Variants of a minibinder against a bacterial DUF1428 domain-containing protein

The target is a bacterial DUF1428 domain-containing protein: MAKRRPKTTRRRPGLSGGRKRVLVVLFVPSVERDGMTAIDQPRWVDGALEMFGRVFGGATAYPKAQGIWRDDERGGALVKDEPVVVHCYTTPADIEDASNLAELGAFCRRMGHNARQGEIGLVVGDEYFAIRDFAEE

The starting binder is a 63-residue minibinder: MSKELRELAEELERDGFDVEYDEEKLVMSIRKKGSKKEFLLYPRKNGINEVVAKFVRAFVRPS

The two are predicted to dock like this:
Amino acid sequence: MAKRRPKTTRRRPGLSGGRKRVLVVLFVPSVERDGMTAIDQPRWVDGALEMFGRVFGGATAYPKAQGIWRDDERGGALVKDEPVVVHCYTTPADIEDASNLAELGAFCRRMGHNARQGEIGLVVGDEYFAIRDFAEE
Amino acid sequence: MSKELRELAEELERDGFDVEYDEEKLVMSIRKKGSKKEFLLYPRKNGINEVVAKFVRAFVRPS
């Protein structure tokens, strides 16, 4: 059965096994799930940078942001946060690598658990992904 | 729900996950049976690309 390849981009063979076209974003929170208790955000930002460097080849962390969200479960109340955005572009091979994903998952679970978070937000490619409930190892 | 997303959901269900998809909110909830651990995926309306699907399959599994 023949299939067409609608999105193949012709490029020189990559030195690293593909071009860096997959966006990965991790949102490092500023407070615990209670919305009031500060976490050691700089420590977690440093950890995220080191982990992205190991598994995806690099990352950038931006200065603390001001975020706002509409909580539709509470009648549309506006909720503020101050996340640090850590991001990179990586290859499909890196994002499909089981060892890389285990390291990413372990970091997200450690941060979610030890910083007492309700969820950890992650963007992979064009999709948002949330990780909840960190009680199981 | 797109064909790619449905295939992902069916595969995860075969692997022991409870998968729920909310057509109005465009969110897929993935939970391993017997665990409170939950992963939420917010796919675009036109589906999910292959790289992200492979990521989800690998990432939601323990270990």

Every structure and binding outcome described here is predicted by computer, not measured.

The first mutant carries K37M and L41R. Binder K37 sits in a loop near the like charge of target R109, and L41, on the binder's third strand, rests against target F129. The mutant is expected to be a weaker binder and is dropped. The model cannot place it reliably. A charge against the phenylalanine ring may be the problem, though the edits are not tested separately.

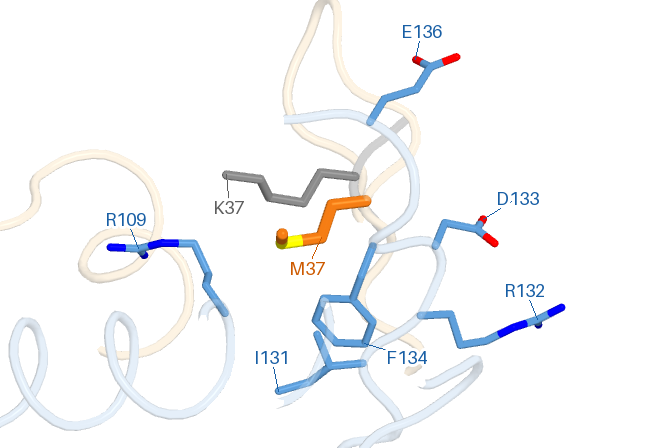
K37M near target R109 and D133, with the old side chain gray, the new one orange and target residues blue. Dashes in these pictures mark polar contacts in a single prediction; the text goes by what most predictions agree on, which may be fewer bonds.

Next come E38D and S63F. Strand residue E38 holds target R132 by a backbone hydrogen bond and a salt bridge, while terminal S63 grazes target A102. By the model, this mutant is more likely to bind, and it becomes the parent sequence. D38 keeps both links, and F63 lies against target G105, R109 and I131. The added nonpolar contact plausibly helps, although D38 may contribute.

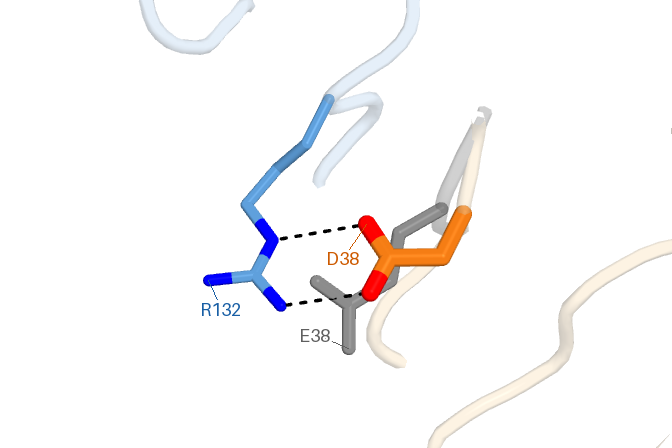
E38D beside target R132.

K37R, R44P and K54Q are made together. K37 now touches target D133, loop residue R44 has a salt bridge to target D126 and a backbone hydrogen bond to target E127, and K54, on the binder's second helix, meets target E96. A weaker binder is expected, so the parent sequence stands. R37 approaches the positive target R109, Q54 keeps its contact, and P44 loses the arginine's bonds, which may be the main cost.

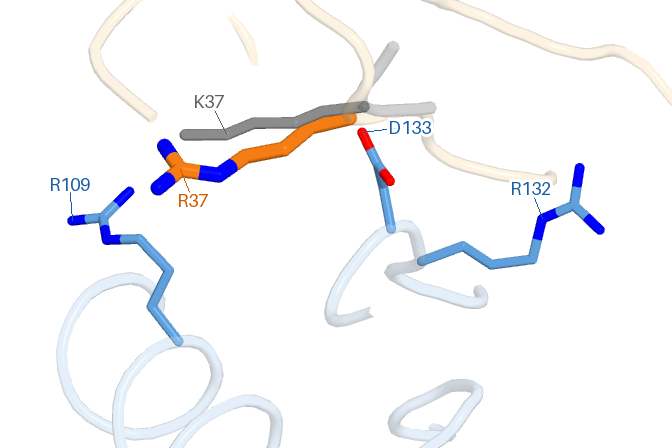
K37R with target R109, R132 and D133.

K37R is then made alone, again replacing the lysine that touches target D133. This mutant is expected to be a stronger binder, and the edit is kept. R37 forms a salt bridge with target E137, probably helped by arginine's longer reach. The previous loss therefore seems to lie with R44P, K54Q or both.

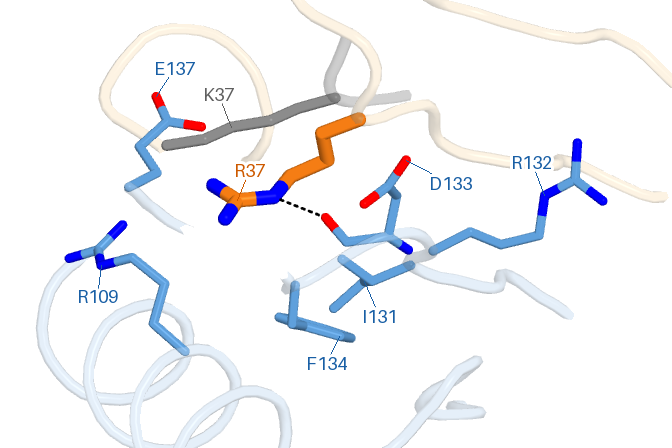
K37R with target R109, D133, F134 and E137.

L41Y and A58M replace the leucine on target F129 and a helix alanine that only brushes target L101. Binding is far less likely, by the model, and neither edit is kept. Y41 hydrogen-bonds to target E127 and M58 reaches target A98 and L101, but binder F59 and V60 come away from target F129. The new contacts may come at the expense of the helix's fit.

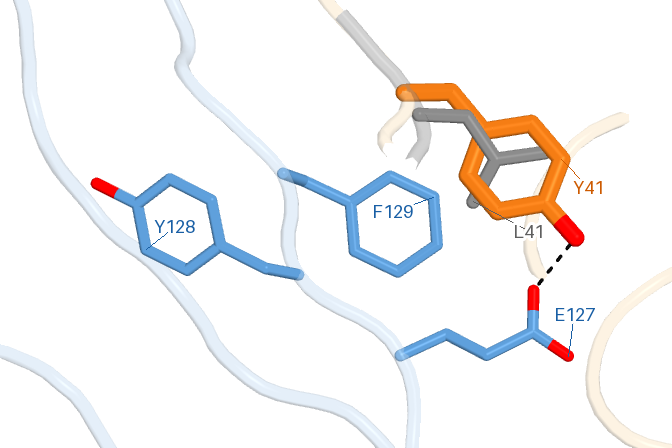
L41Y beside target E127, Y128 and F129.

F55Y adds a hydroxyl to a helix residue surrounded by target I95, L101, L104, V124 and F129. The mutant is expected to be a far weaker binder and is set aside. No reliable bound arrangement emerges, probably because this nonpolar pocket offers a buried hydroxyl no partner.

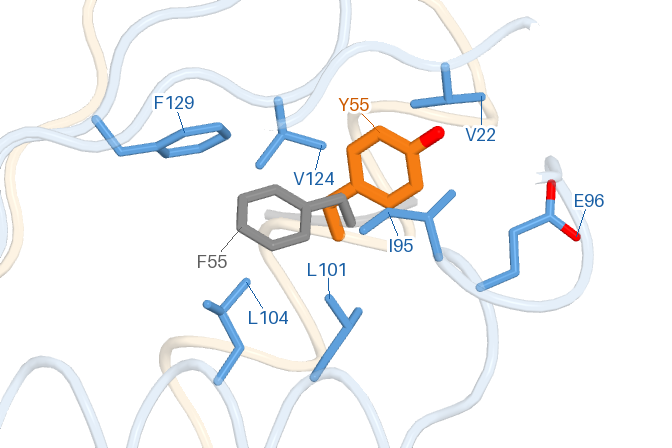
F55Y among target I95, L101, L104, V124 and F129.

P43F changes a strand proline that just grazes target E127. The model finds it about as likely to bind as the parent sequence, which is retained. The phenylalanine also makes little contact, so its bulk seems to go unused, although binder S35 and R37 gain contacts with target D133.

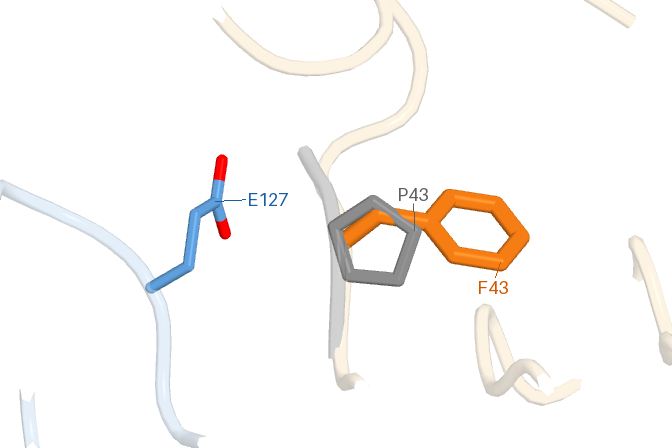
P43F near target E127.

F63Y alters the terminal ring lying on target G105, R109 and I131. A much weaker binder is expected, and F63 stays. The tyrosine finds no lasting contact, and binder F39, F59 and V60 all lose target F129. The hydroxyl appears to keep the ring out of its site, loosening the packing nearby.

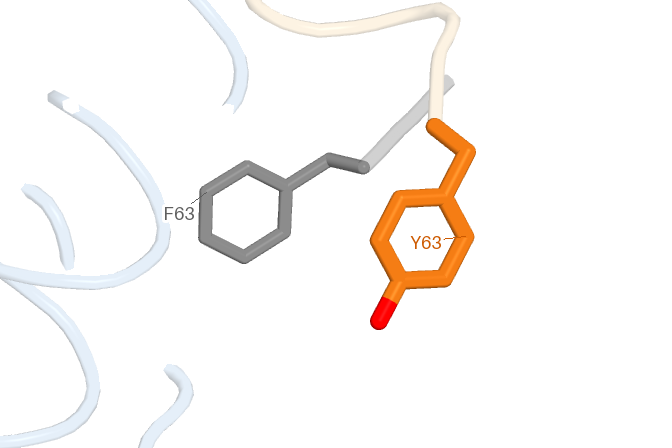
F63Y, with the old binder laid onto the new pose and no target residue close enough to draw.

R44E, I48L and N49W all fall in one binder loop. I48 rests on target E127, while R44 and N49 lie at the fringe of target D126 and E127 in this parent sequence. The mutant is far less likely to bind, by the model, and is discarded. Its placement is too uncertain to read contacts from. Glutamate beside two target acids could be repelled, but the other edits may also matter.

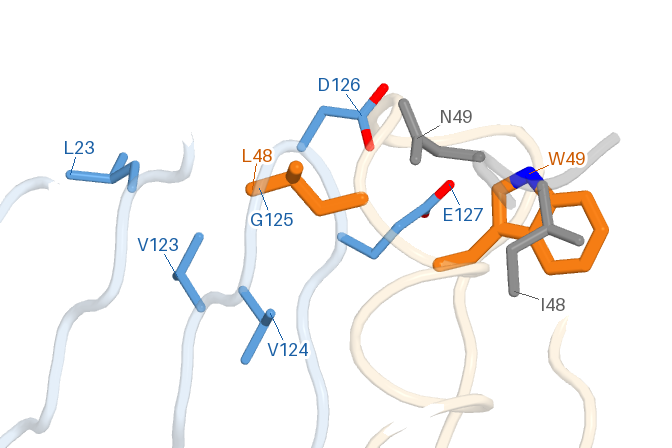
I48L and N49W near target D126 and E127, with the mutant laid onto the earlier design's pose.

L41F and F63H change the residue on target F129 and the one on target G105, R109 and I131. The expected result is a far weaker binder, and both are dropped. F41 keeps its contact, but H63 moves to target A102, and binder F59 and V60 leave target F129. The resemblance to F63Y suggests that a polar ring suits position 63 poorly.

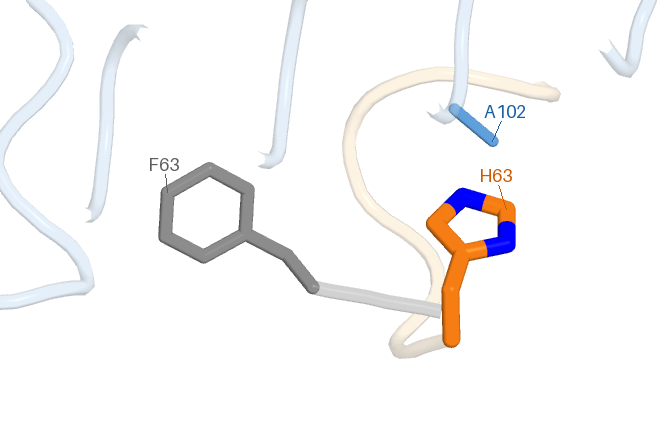
F63H beside target A102, with the old binder laid onto the new pose.

Another mutant combines K36Q, L40F and F63N. K36 skims target D133, L40 bonds to the backbone of target A130 and touches target R132, and F63 occupies its site by target I131. By the model it is much less likely to bind, so the parent sequence is unchanged. Q36 and F40 behave like their predecessors, whereas N63 has no stable contact and binder D38 loses its salt bridge. Removing the terminal ring is the likeliest cause.

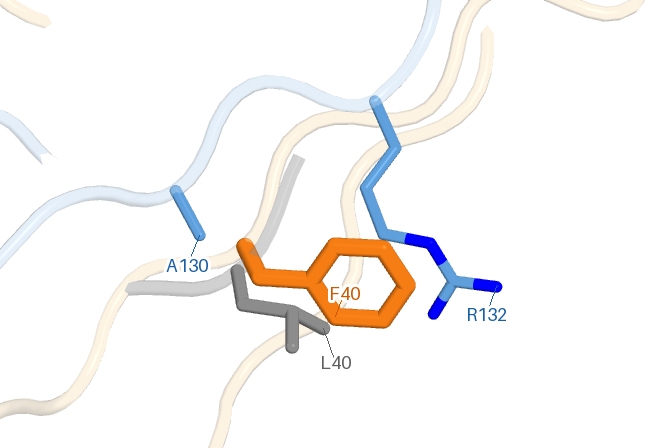
L40F with target A130 and R132.

D38Q, L41Y and A58Y replace the acid paired with target R132, the leucine on target F129 and the alanine near target L101. This mutant is expected to be a weaker binder and is not kept. Q38 retains the backbone bond but not the salt bridge, Y41 hydrogen-bonds to target E127, and Y58 hardly engages. Binder F59 and V60 again lose target F129, so both charge and packing may be involved.

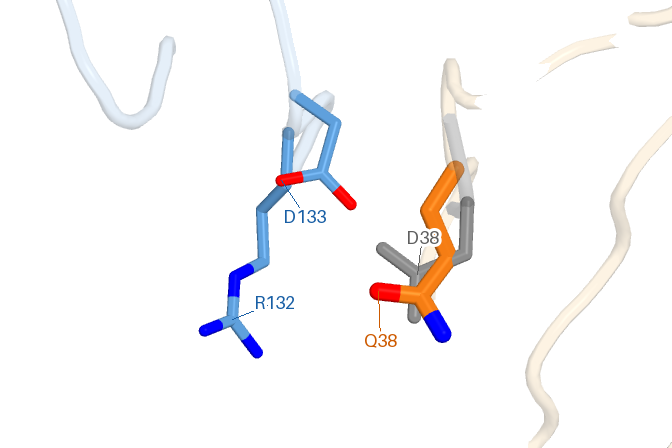
D38Q with target R132 and D133.

D38E, P43L and P62L follow. D38 pairs with target R132, and the prolines make only glancing contact, P43 with target E127 and P62 with target R109. A stronger binder is expected, and all three edits enter the parent sequence. E38 preserves the pairing, L43 rests on target E127, and L62 meets target L101 while its backbone hydrogen-bonds to target R109. Binder F59 also reaches target L122. Removing proline may let the helix end settle closer, though no edit is isolated.

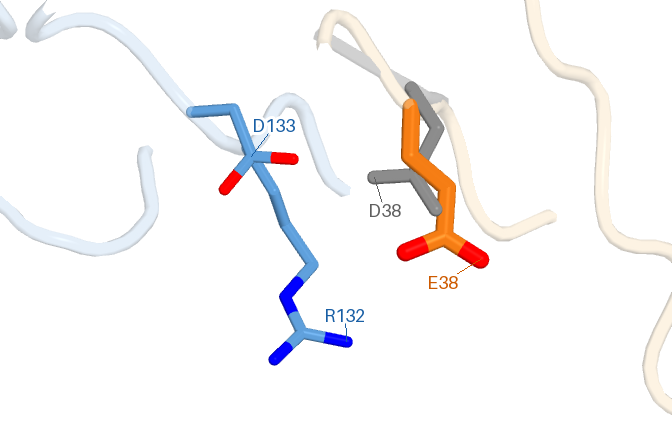
D38E with target R132 and D133.

R44I and F59I change the loop arginine touching target D126 and E127 and the helix ring set among target L101, L104, G105, L122, F129 and I131. The model makes binding far less likely, and the mutant is dropped. It has no dependable bound structure. Isoleucine probably cannot fill the ring's space, and losing a positive charge beside target acids may add to the cost.

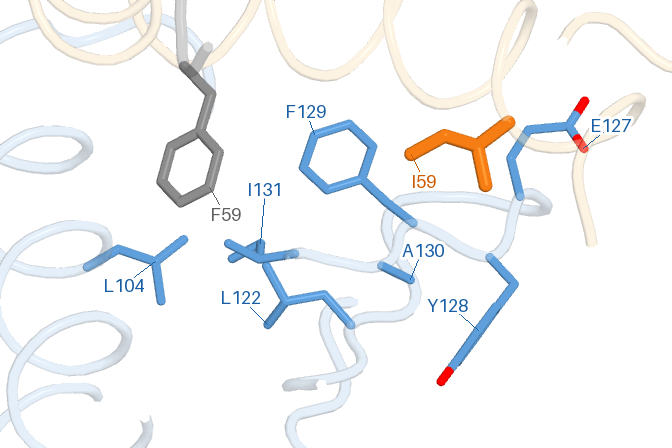
F59I among target L104, L122, F129 and I131, with the mutant laid onto the earlier design's pose.

V51Y enlarges a helix residue that touches target P92. It is expected to give a weaker binder, so valine remains. Y51 reaches target V22, P92, I95, E96 and V124, but the binder shifts. Its strand pairs with different target residues, and E38 loses both links to target R132. The rigid ring seems to fit only by displacing the rest of the interface.

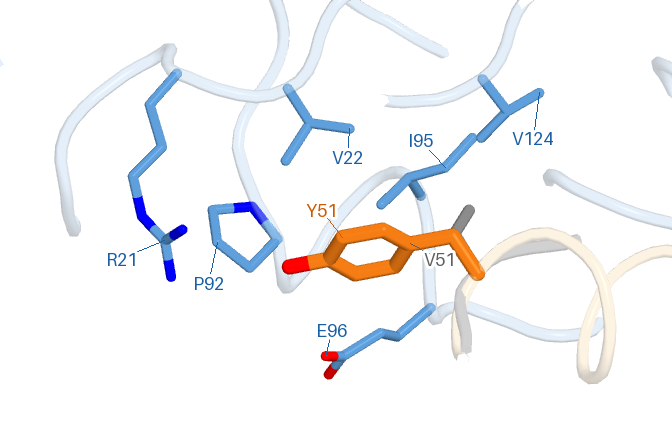
V51Y near target V22, P92 and I95, with the old binder laid onto the new pose.

L41W, Y42W and V51M replace residues touching target F129, Y128 and P92, respectively. The mutant is expected to bind about as well as the parent sequence and is not adopted. W41 adds a hydrogen bond to target E127, W42 keeps its backbone bond and reaches target A130, and M51 moves to target V22 and I95. Losses elsewhere, including binder F59 on target F129, may offset these gains.

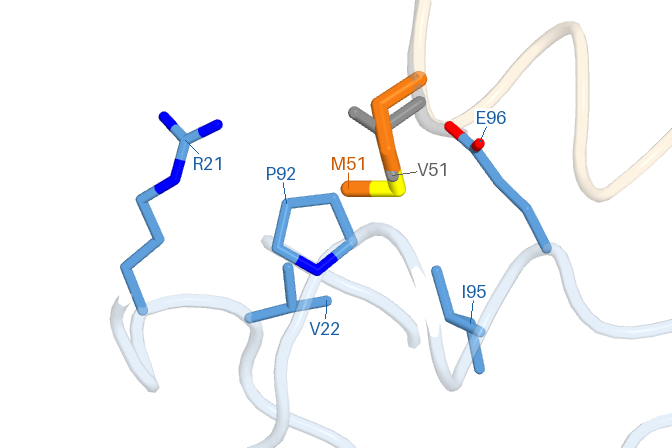
V51M near target V22, P92 and I95.

The best design carries K37R, P43L, P62L and S63F, with position 38 back to glutamate, and is expected to be a far stronger binder than the start: MSKELRELAEELERDGFDVEYDEEKLVMSIRKKGSKREFLLYLRKNGINEVVAKFVRAFVRLF

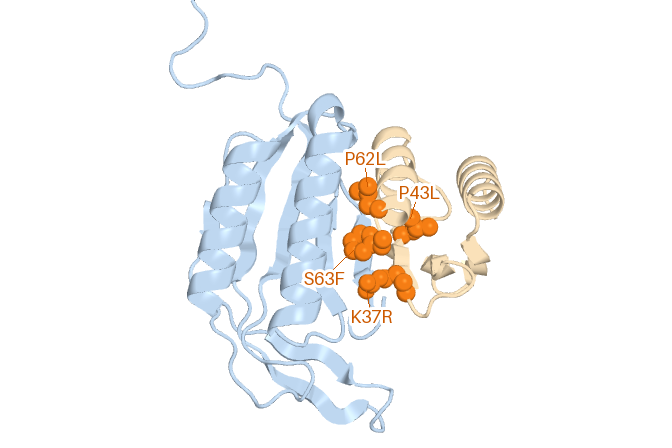
The final complex, with the target pale blue, the binder pale orange and side chains that differ from the start as orange spheres.

The predictions favor a binder whose strand pairs through the backbone of positions 38, 40 and 42 with target R132, A130 and Y128, and whose phenylalanines at 55, 59 and 63 cover the nonpolar surface around target L101, L104, F129 and I131. Around that core they favor an acid at 38 for target R132, arginine at 37 for target E137, and probably arginine at 44 beside target D126. Leucines at 43 and 62 are favored as part of a combined change.

The predictions argue against polar groups at 55 or 63, even a single hydroxyl, and against tyrosine at 51. Less certainly, because other edits accompany them, they disfavor a smaller residue at 59 or a charge at 41, and no mutant with an aromatic residue at 41 improves on its parent sequence. Extra contacts seem to be worth little when they disturb the strand pairing or the packing on target F129.